A tyrosine on an exposed helix of the Morganellaceae plasmid stabilization protein lay at the middle of the site addressed by this nanobody. A leucine and a phenylalanine extended it into a hydrophobic patch, with charged side chains around the rim. All structures and outcomes here were computed, and none was measured in a laboratory.

Target sequence: MITISWEETAQTDREKIYLYFFEQAGLLLADEIDAKFVEMAELLKVTPYAGIKARNSPDERYRKLVVPHFPFIMLYRYDEDMENIKILRILHTARRIAGLF

Starting nanobody: DVQLVESGGGLVQAGGSLRLSCAASGFTFSSYAMYWGRQAPGKGREWVSGIIRDGDDYAYASSVKGRFTISRDNAKNTLYLQMNNLKPEDTALYYCARLAMTGGGRFTLYWGQGTQVTVSS

Backbone model:
Amino acid sequence: MITISWEETAQTDREKIYLYFFEQAGLLLADEIDAKFVEMAELLKVTPYAGIKARNSPDERYRKLVVPHFPFIMLYRYDEDMENIKILRILHTARRIAGLF
Amino acid sequence: DVQLVESGGGLVQAGGSLRLSCAASGFTFSSYAMYWGRQAPGKGREWVSGIIRDGDDYAYASSVKGRFTISRDNAKNTLYLQMNNLKPEDTALYYCARLAMTGGGRFTLYWGQGTQVTVSS
């Protein structure tokens, strides 16, 4: 069974995004966006290759998943042997990711 | 036993200042983002301010920006709200909250009991 874990950096990304949308539009939108991140992470339990390979990453286990309806991607690593998906970052789609690995 | 205990409320004249404290126990305070909210009579709960776990990012509702300052002391397990230039419309029950994950991984806010702030004109 595939497990999901969240890197500290990804949890911090979630907190910053939650705070930003709380400030801009209030609790309902902040909750909706964070719920989408969790929903997409749960999708990876069933479809671990749903993201595309992350360019300029250490190896082919690093992938990025576009979040529907919101301008974010989720960077993750799938370890087949450990049956684990580690969520590494949640980034705005306009942000360059080349220096993050 | 997670506990959030707000204090520092009271009666103050318009233009005055108060500093609210939220003492946290029963969890690792430095691992959670923290929020302030308020509820005026006859209204729903309104977000006031939030701060991430290490204190590097914070935000304010537009109605309090420039007047209120959120801070945290992770060594003392305490969240603060410095409220300056208070107005009658700031009259409310003020709550702190911990941002934590449910068993499903979703963020949710766990609120304290609140401390009353009353601003007289």
């Amino acid at each position: 069974m595939i497990t999901i874990s969240w890197e500290e950096t990804a949890q911090t990304d979630r907190e910053k995004i939650y705070l930003y949308f709380f400030e801009q539009a209030g609790l309902l939108l902040a909750d909706e966006i964070d719920a989408k991140f969790v929903e997409m992470a749960e999708l990876l339990k069933v479809t671990p290759y749903a993201g595309i390979k992350a360019r300029n990453s250490p190896d082919e286990r690093y992938r990025k998943l576009v979040v529907p309806h919101f301008p974010f991607i989720m960077l993750y690593r799938y370890d087949e042997d450990m049956e684990n998906i580690k969520i590494l970052r949640i980034l705005h789609t306009a942000r360059r990711i080349a220096g993050l690995f | 036993d997670v506990q959030l205990v707000e204090s520092g409320g009271g009666l103050v004249q318009a233009g005055g200042s108060l500093r609210l404290s939220c003492a946290a126990s029963g969890f690792t305070f430095s691992s959670y983002a923290m929020y302030w909210g308020r509820q005026a009579p006859g209204k729903g709960r309104e977000w006031v301010s939030g701060i991430i776990r290490d204190g590097d990012d914070y935000a304010y509702a537009s109605s309090v920006k420039g007047r209120f300052t959120i801070s945290r002391d992770n060594a003392k397990n305490t969240l603060y709200l410095q409220m300056n230039n208070l107005k009658p419309e700031d009259t409310a029950l003020y709550y702190c909250a911990r941002l934590a994950m449910t068993g499903g991984g979703r963020f949710t806010l766990y609120w304290g009991q609140g401390t009353q702030v009353t601003v007289s004109s």

Residues are numbered sequentially along each chain, without an antibody numbering scheme. The central tyrosine, target Tyr18, was met by the binder's Tyr35 from CDR1 and by Leu99 and Phe107 from CDR3. CDR2 lay along target Glu15, Lys16, Leu19 and Glu23, while framework Trp47 rested against target Phe22 and Glu23. Each variant was built on and compared with the current lead, initially this starting nanobody.

The replacement R53Q, in CDR2, greatly reduced predicted binding. Arg53 had formed salt bridges with target Glu8 and Glu15 and had also rested against Glu15. With glutamine, the nanobody could not be placed reliably. A shorter, neutral amide probably gave up the electrostatic attraction without supplying enough in return.

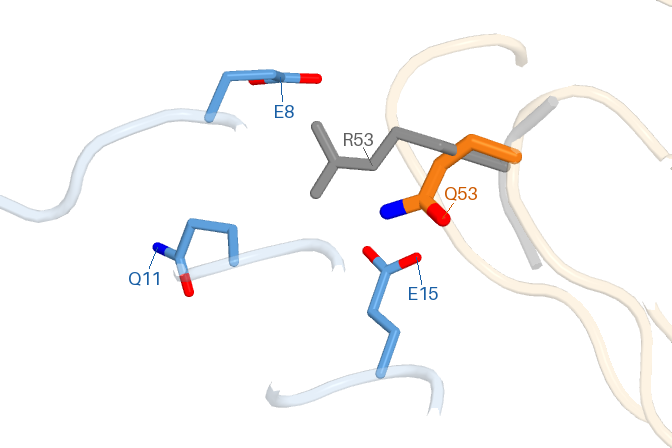
R53Q, laid onto the earlier pose, with the old side chain in gray, the new one in orange and target Glu8, Gln11 and Glu15 in blue. Each close-up shows one of several predicted models, with close polar atoms joined by dashes; the discussion ignores those that don't recur across predictions.

With R53H at the same position, predicted binding was improved. The salt bridges disappeared, but His53 lay against target Thr12 and Glu15 and made hydrogen bonds to Glu15, including one involving backbone. A compact ring combining packing with hydrogen bonding apparently suited this spot better than a long, charged chain. This variant became the current lead.

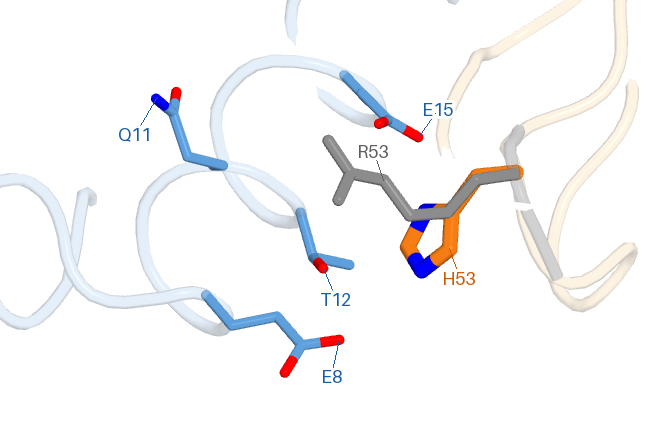
R53H beside target Glu8, Gln11, Thr12 and Glu15.

Further along CDR2, A59S was expected to reduce affinity sharply. The alanine methyl group had touched target Leu19 and Glu23, and the serine variant gave no dependable pose. A hydroxyl held so close to the leucine may have shed water without finding a hydrogen-bond partner.

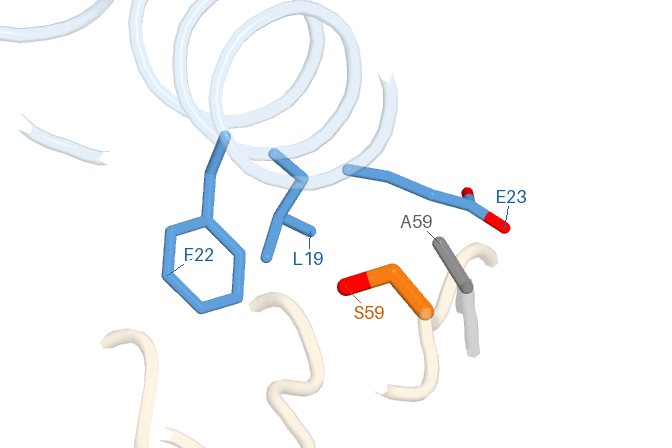
A59S with target Leu19, Phe22 and Glu23.

The pair I52F+G105R strongly reduced predicted binding. Ile52 in CDR2 had lain across target Glu15 and Lys16, while Gly105 in CDR3 had made a backbone hydrogen bond to target Arg14. No trustworthy arrangement emerged for the variant. Crowding by the ring and repulsion between the arginines were both plausible, but their effects could not be separated.

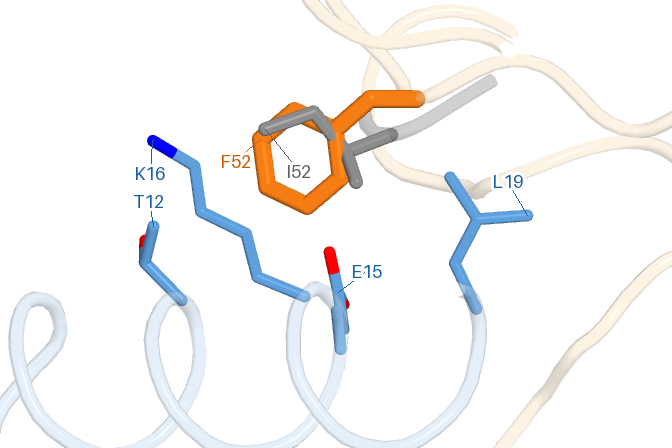
I52F among target Thr12, Glu15, Lys16 and Leu19.

For I52L+F107N, predicted binding was also much reduced. Leu52 kept the isoleucine's partners and added target Leu19. Phe107 had nestled among target Arg14, Glu15, Tyr18 and Asp34, with a backbone hydrogen bond to Asp34, whereas Asn107 held no lasting contact. The nanobody shifted, and its Trp47 exchanged target Glu23 for Leu27. Loss of the ring seemed the likelier cause, although this pair did not isolate it.

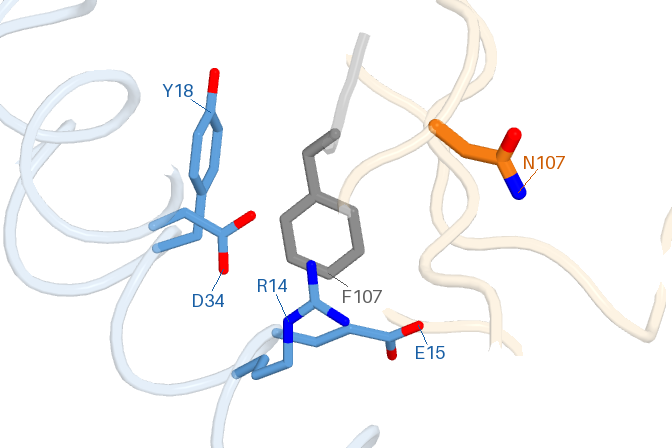
F107N with target Arg14, Glu15, Tyr18 and Asp34.

G105E alone was expected to reduce affinity by a large margin. The backbone hydrogen bond to target Arg14 survived, and binder Gly103 gained one to the same residue, so the contacts did not explain the result. Glycine may have permitted a loop conformation that residues with side chains adopt less easily.

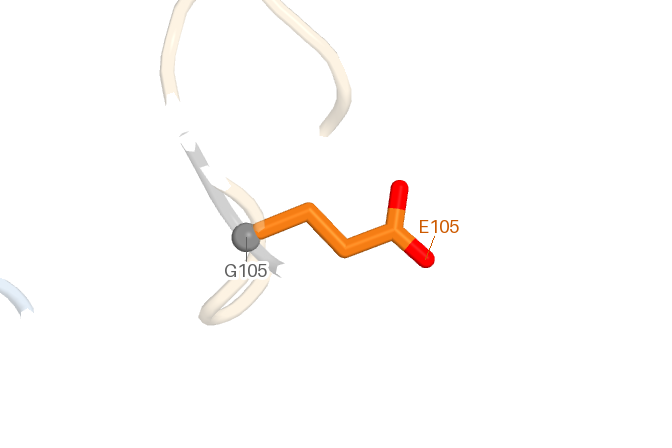
G105E in the binder, with no target residue near enough to be drawn.

The single replacement F107Q reduced predicted binding. Glutamine kept none of the ring's contacts steadily, and the pose moved, separating binder Tyr35 from target Phe22 and breaking the backbone hydrogen bond between His53 and target Glu15. New packing elsewhere, including Ile52 against target Leu19, did not compensate. This suggested that the phenyl ring helped hold the whole interface in register.

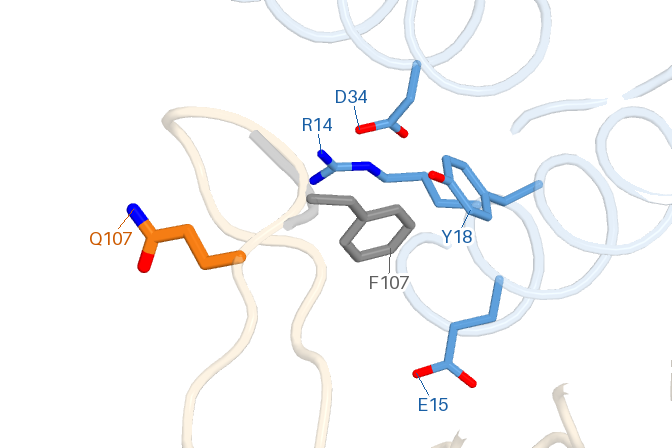
F107Q alongside target Arg14, Glu15, Tyr18 and Asp34.

Predicted binding was greatly reduced by A59K+L109Y. Lys59 retained contact with target Leu19 and Glu23 and added a salt bridge to the latter. In CDR3, Leu109 had leaned on target Phe22, but Tyr109 instead packed against and hydrogen-bonded to Tyr18. Nearby, binder Phe107 lost its contact with target Glu15 and its backbone hydrogen bond to Asp34. The larger tyrosine may have disturbed the loop, though neither replacement was tested alone.

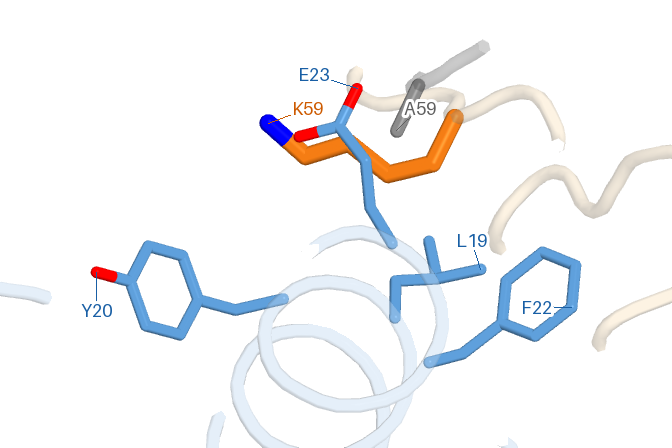
A59K near target Leu19, Tyr20, Phe22 and Glu23.

F107R was expected to reduce affinity severely. Although target Glu15 and Asp34 offered opposite charges, Arg107 settled against neither. The nanobody moved, bringing its Met101 onto target Arg14 and Glu15 while its Tyr35 left Phe22. The space between these charged target residues appeared to favor a flat, nonpolar group, which could cover their aliphatic stems along with Tyr18.

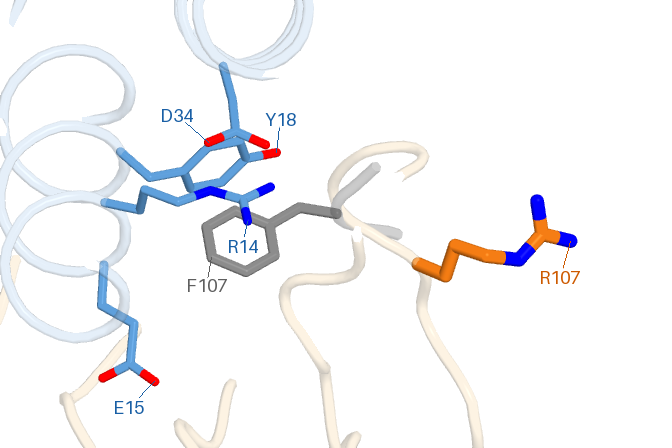
F107R shown with target Arg14, Glu15, Tyr18 and Asp34.

The combination A59R+M101Q improved predicted binding. Arg59 preserved the contacts with target Leu19 and Glu23, reached Tyr20 and formed a salt bridge with Glu23. In CDR3, Gln101 replaced methionine's packing against target Gln11 with a hydrogen bond, while Arg106 lost touch with target Val38. Arginine's long stem and charged tip seemed well matched to a hydrophobic patch with an acidic edge, but the gain belonged to the pair. Both replacements joined His53 in the current lead.

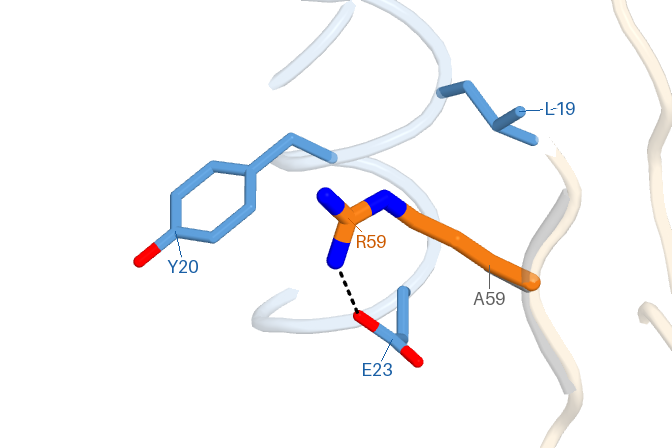
A59R beside target Leu19, Tyr20 and Glu23.

With I51V in CDR2, predicted binding was reduced. Isoleucine and valine each only grazed target Leu19, leaving no explanation in the contacts. The smaller side chain may have given less internal support to the strand that carried Ile52 and His53.

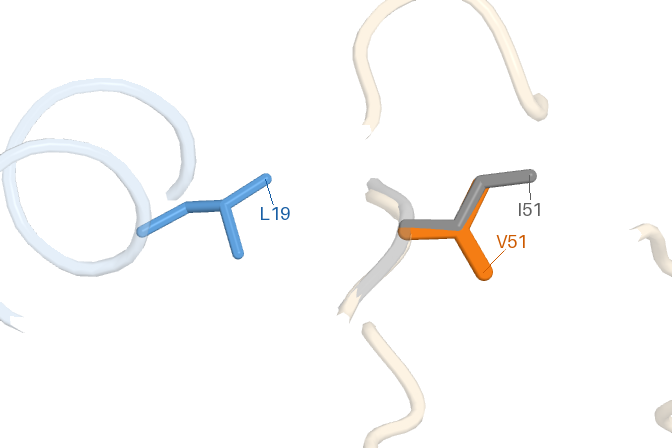
I51V and target Leu19.

In CDR3, L99R greatly reduced predicted binding. Leucine had rested on target Tyr18, whereas arginine placed a positive charge close to target Arg14. Binder Gln101 also lost its hydrogen bond to target Gln11, although Ile52 gained contact with Leu19. Trading hydrophobic packing for like-charge repulsion probably accounted for the decline.

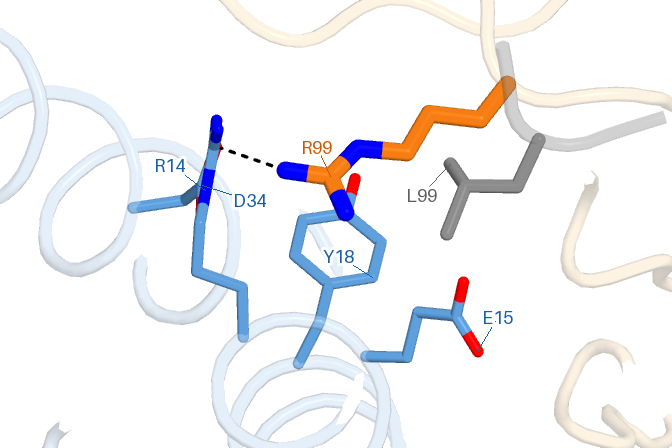
L99R among target Arg14, Glu15, Tyr18 and Asp34.

The I52D variant was expected to reduce affinity steeply. Aspartate found no stable partner where isoleucine had covered target Glu15 and Lys16. In the altered pose, binder Ala33 left target Glu15 and Tyr35 left Tyr18 and Phe22, which were now touched by binder Leu109 and Trp111, respectively. A short carboxylate presumably covered the stems of the charged residues poorly, and it may also have been repelled by Glu15.

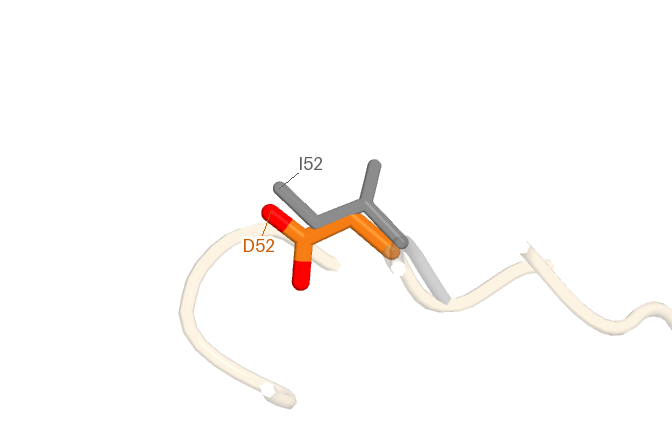
I52D, with the old binder laid onto the new pose and no target residue close enough to be drawn.

Together, R59T+L109F reduced predicted binding by a wide margin. The variant removed both the arginine that spanned target Leu19, Tyr20 and Glu23 and the leucine that met Phe22, and its position on the target remained uncertain. Threonine could not supply the salt bridge, and phenylalanine may have been too bulky, but their shares of the loss were unknown.

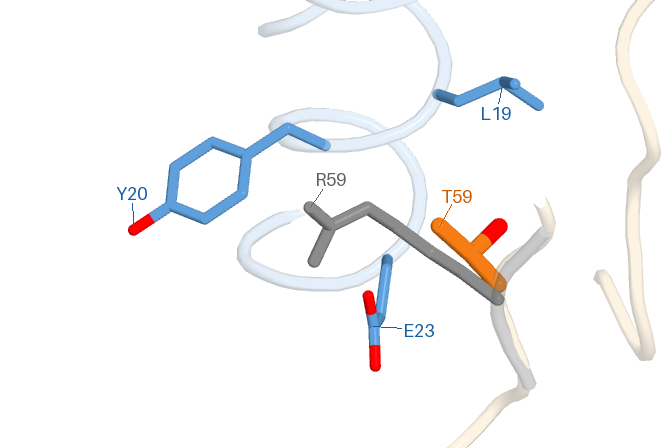
R59T with target Leu19, Tyr20 and Glu23.

At the start of CDR2, G50I strongly reduced predicted binding. Gly50 had only brushed target Leu19, and no credible complex was obtained with isoleucine. Such light contact need not imply room to fill: the absence of a side chain may have been what let the target helix approach.

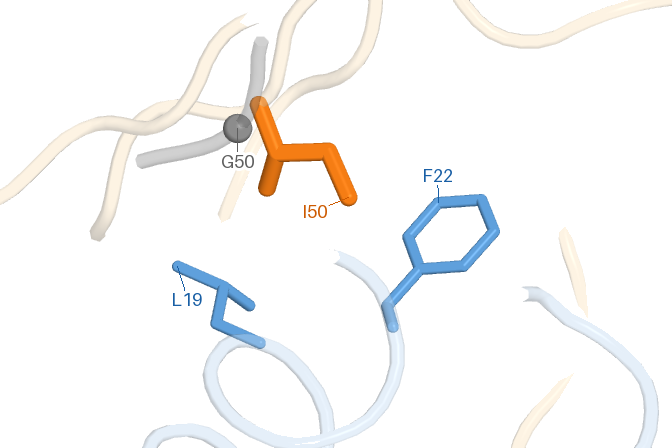
G50I near target Leu19 and Phe22.

Q101T left predicted binding essentially unchanged. The glutamine's hydrogen bond to target Gln11 was lost, and threonine made only glancing contact with Arg14. That bond apparently contributed little, as is common when water can take a partner's place. The current lead kept Gln101.

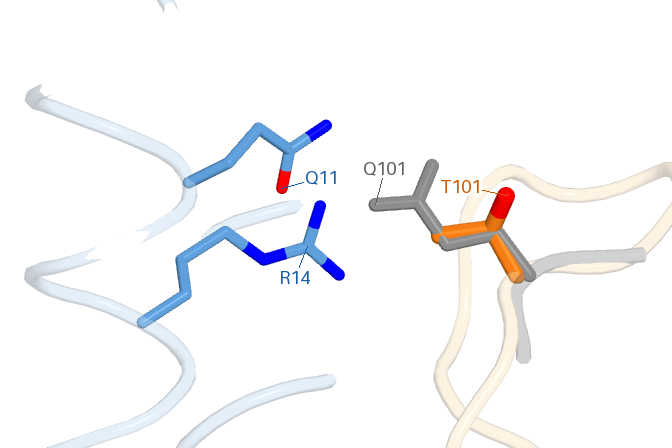
Q101T beside target Gln11 and Arg14.

G103A, in the same loop, was expected to enhance affinity. Neither glycine nor alanine touched the target consistently. Elsewhere, binder Arg106 regained contact with target Val38, and Gln101 lost its hydrogen bond to Gln11. The benefit was probably indirect, perhaps because alanine narrowed the conformations open to CDR3. Ala103 was carried into the current lead.

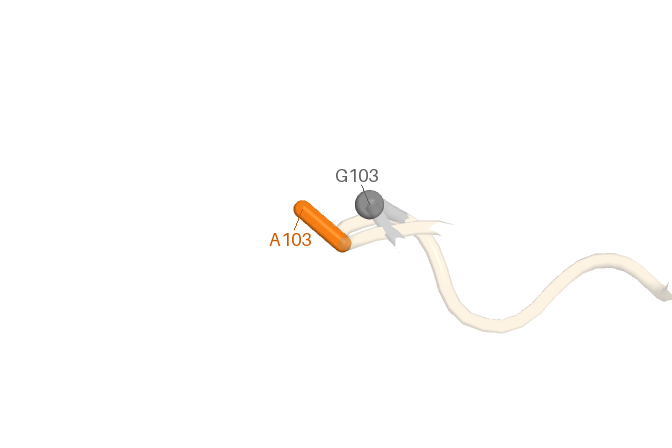
G103A in the binder, with no target residue within drawing range.

With F107T, predicted binding was greatly reduced. Threonine still touched target Tyr18 and hydrogen-bonded to Asp34, but it no longer covered Arg14 or Glu15. Binder Gln101 picked up contacts in that region, while Gly105 lost its bond to target Arg14 and Arg106 came away from Ala35 and Val38. The new polar contacts seemed a poor substitute for the ring and the loop arrangement it supported.

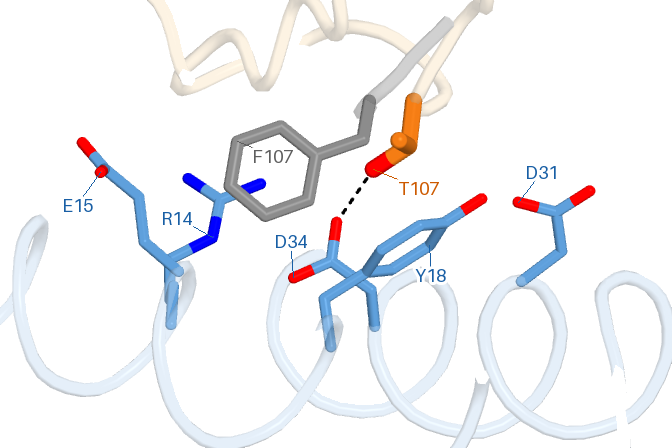
F107T among target Arg14, Glu15, Tyr18, Asp31 and Asp34.

The replacement I52N sharply reduced predicted binding. Asparagine failed to maintain the contacts with target Glu15 and Lys16, and the nanobody shifted much as it had with aspartate, losing the same packing by Ala33 and Tyr35. Because asparagine is neutral, the loss of hydrophobic bulk explained both variants better than charge repulsion alone.

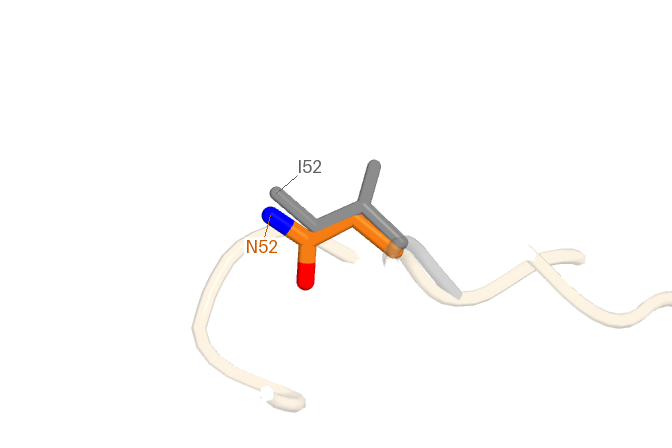
I52N, with the old binder superimposed on the new pose and no target residue near enough to appear.

The best design overall was R53H+A59R+M101Q+G103A. Its predicted binding was greatly improved over that of the starting nanobody, and its interface was modelled with confidence. That interface also included salt bridges from binder Asp56 to target Lys16 and from framework Lys65 to target Glu23.

Final nanobody: DVQLVESGGGLVQAGGSLRLSCAASGFTFSSYAMYWGRQAPGKGREWVSGIIHDGDDYRYASSVKGRFTISRDNAKNTLYLQMNNLKPEDTALYYCARLAQTAGGRFTLYWGQGTQVTVSS

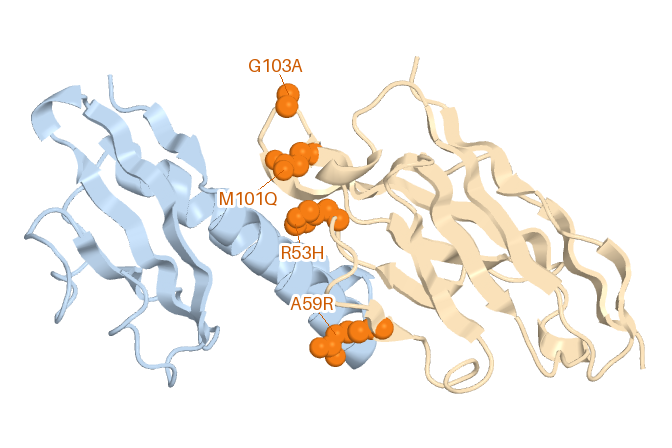
The whole final complex, with the target in pale blue, the binder in pale orange and the side chains that differ from the start as orange spheres.

For this target, the predictions favored a closely fitted hydrophobic center. The binder's Phe107 supplied an aromatic ring against target Tyr18 and its charged neighbors, Ile52 laid an aliphatic side chain across Glu15 and Lys16, and Leu99 offered Tyr18 an uncharged surface. Binder Tyr35 and Trp47, which were never varied, joined Leu109 around target Phe22. At the rim, the preferred binder residues combined packing with polar bonding: histidine at 53 against target Glu15, and arginine at 59 against Leu19, Tyr20 and Glu23, although the arginine was introduced only as part of a pair. Position 101 accepted glutamine or threonine, and alanine was preferred to glycine at 103.

The predictions disfavored polar or charged replacements at binder positions 52 and 107, arginine at 99 near target Arg14, glutamine at 53, serine at 59 and shortening of Ile51. Aromatic residues at 109 appeared only in unfavorable pairs, which left leucine the safer choice. At positions 50 and 105, every variant that added a side chain was expected to bind much more weakly, so the predictions favored keeping glycine at both.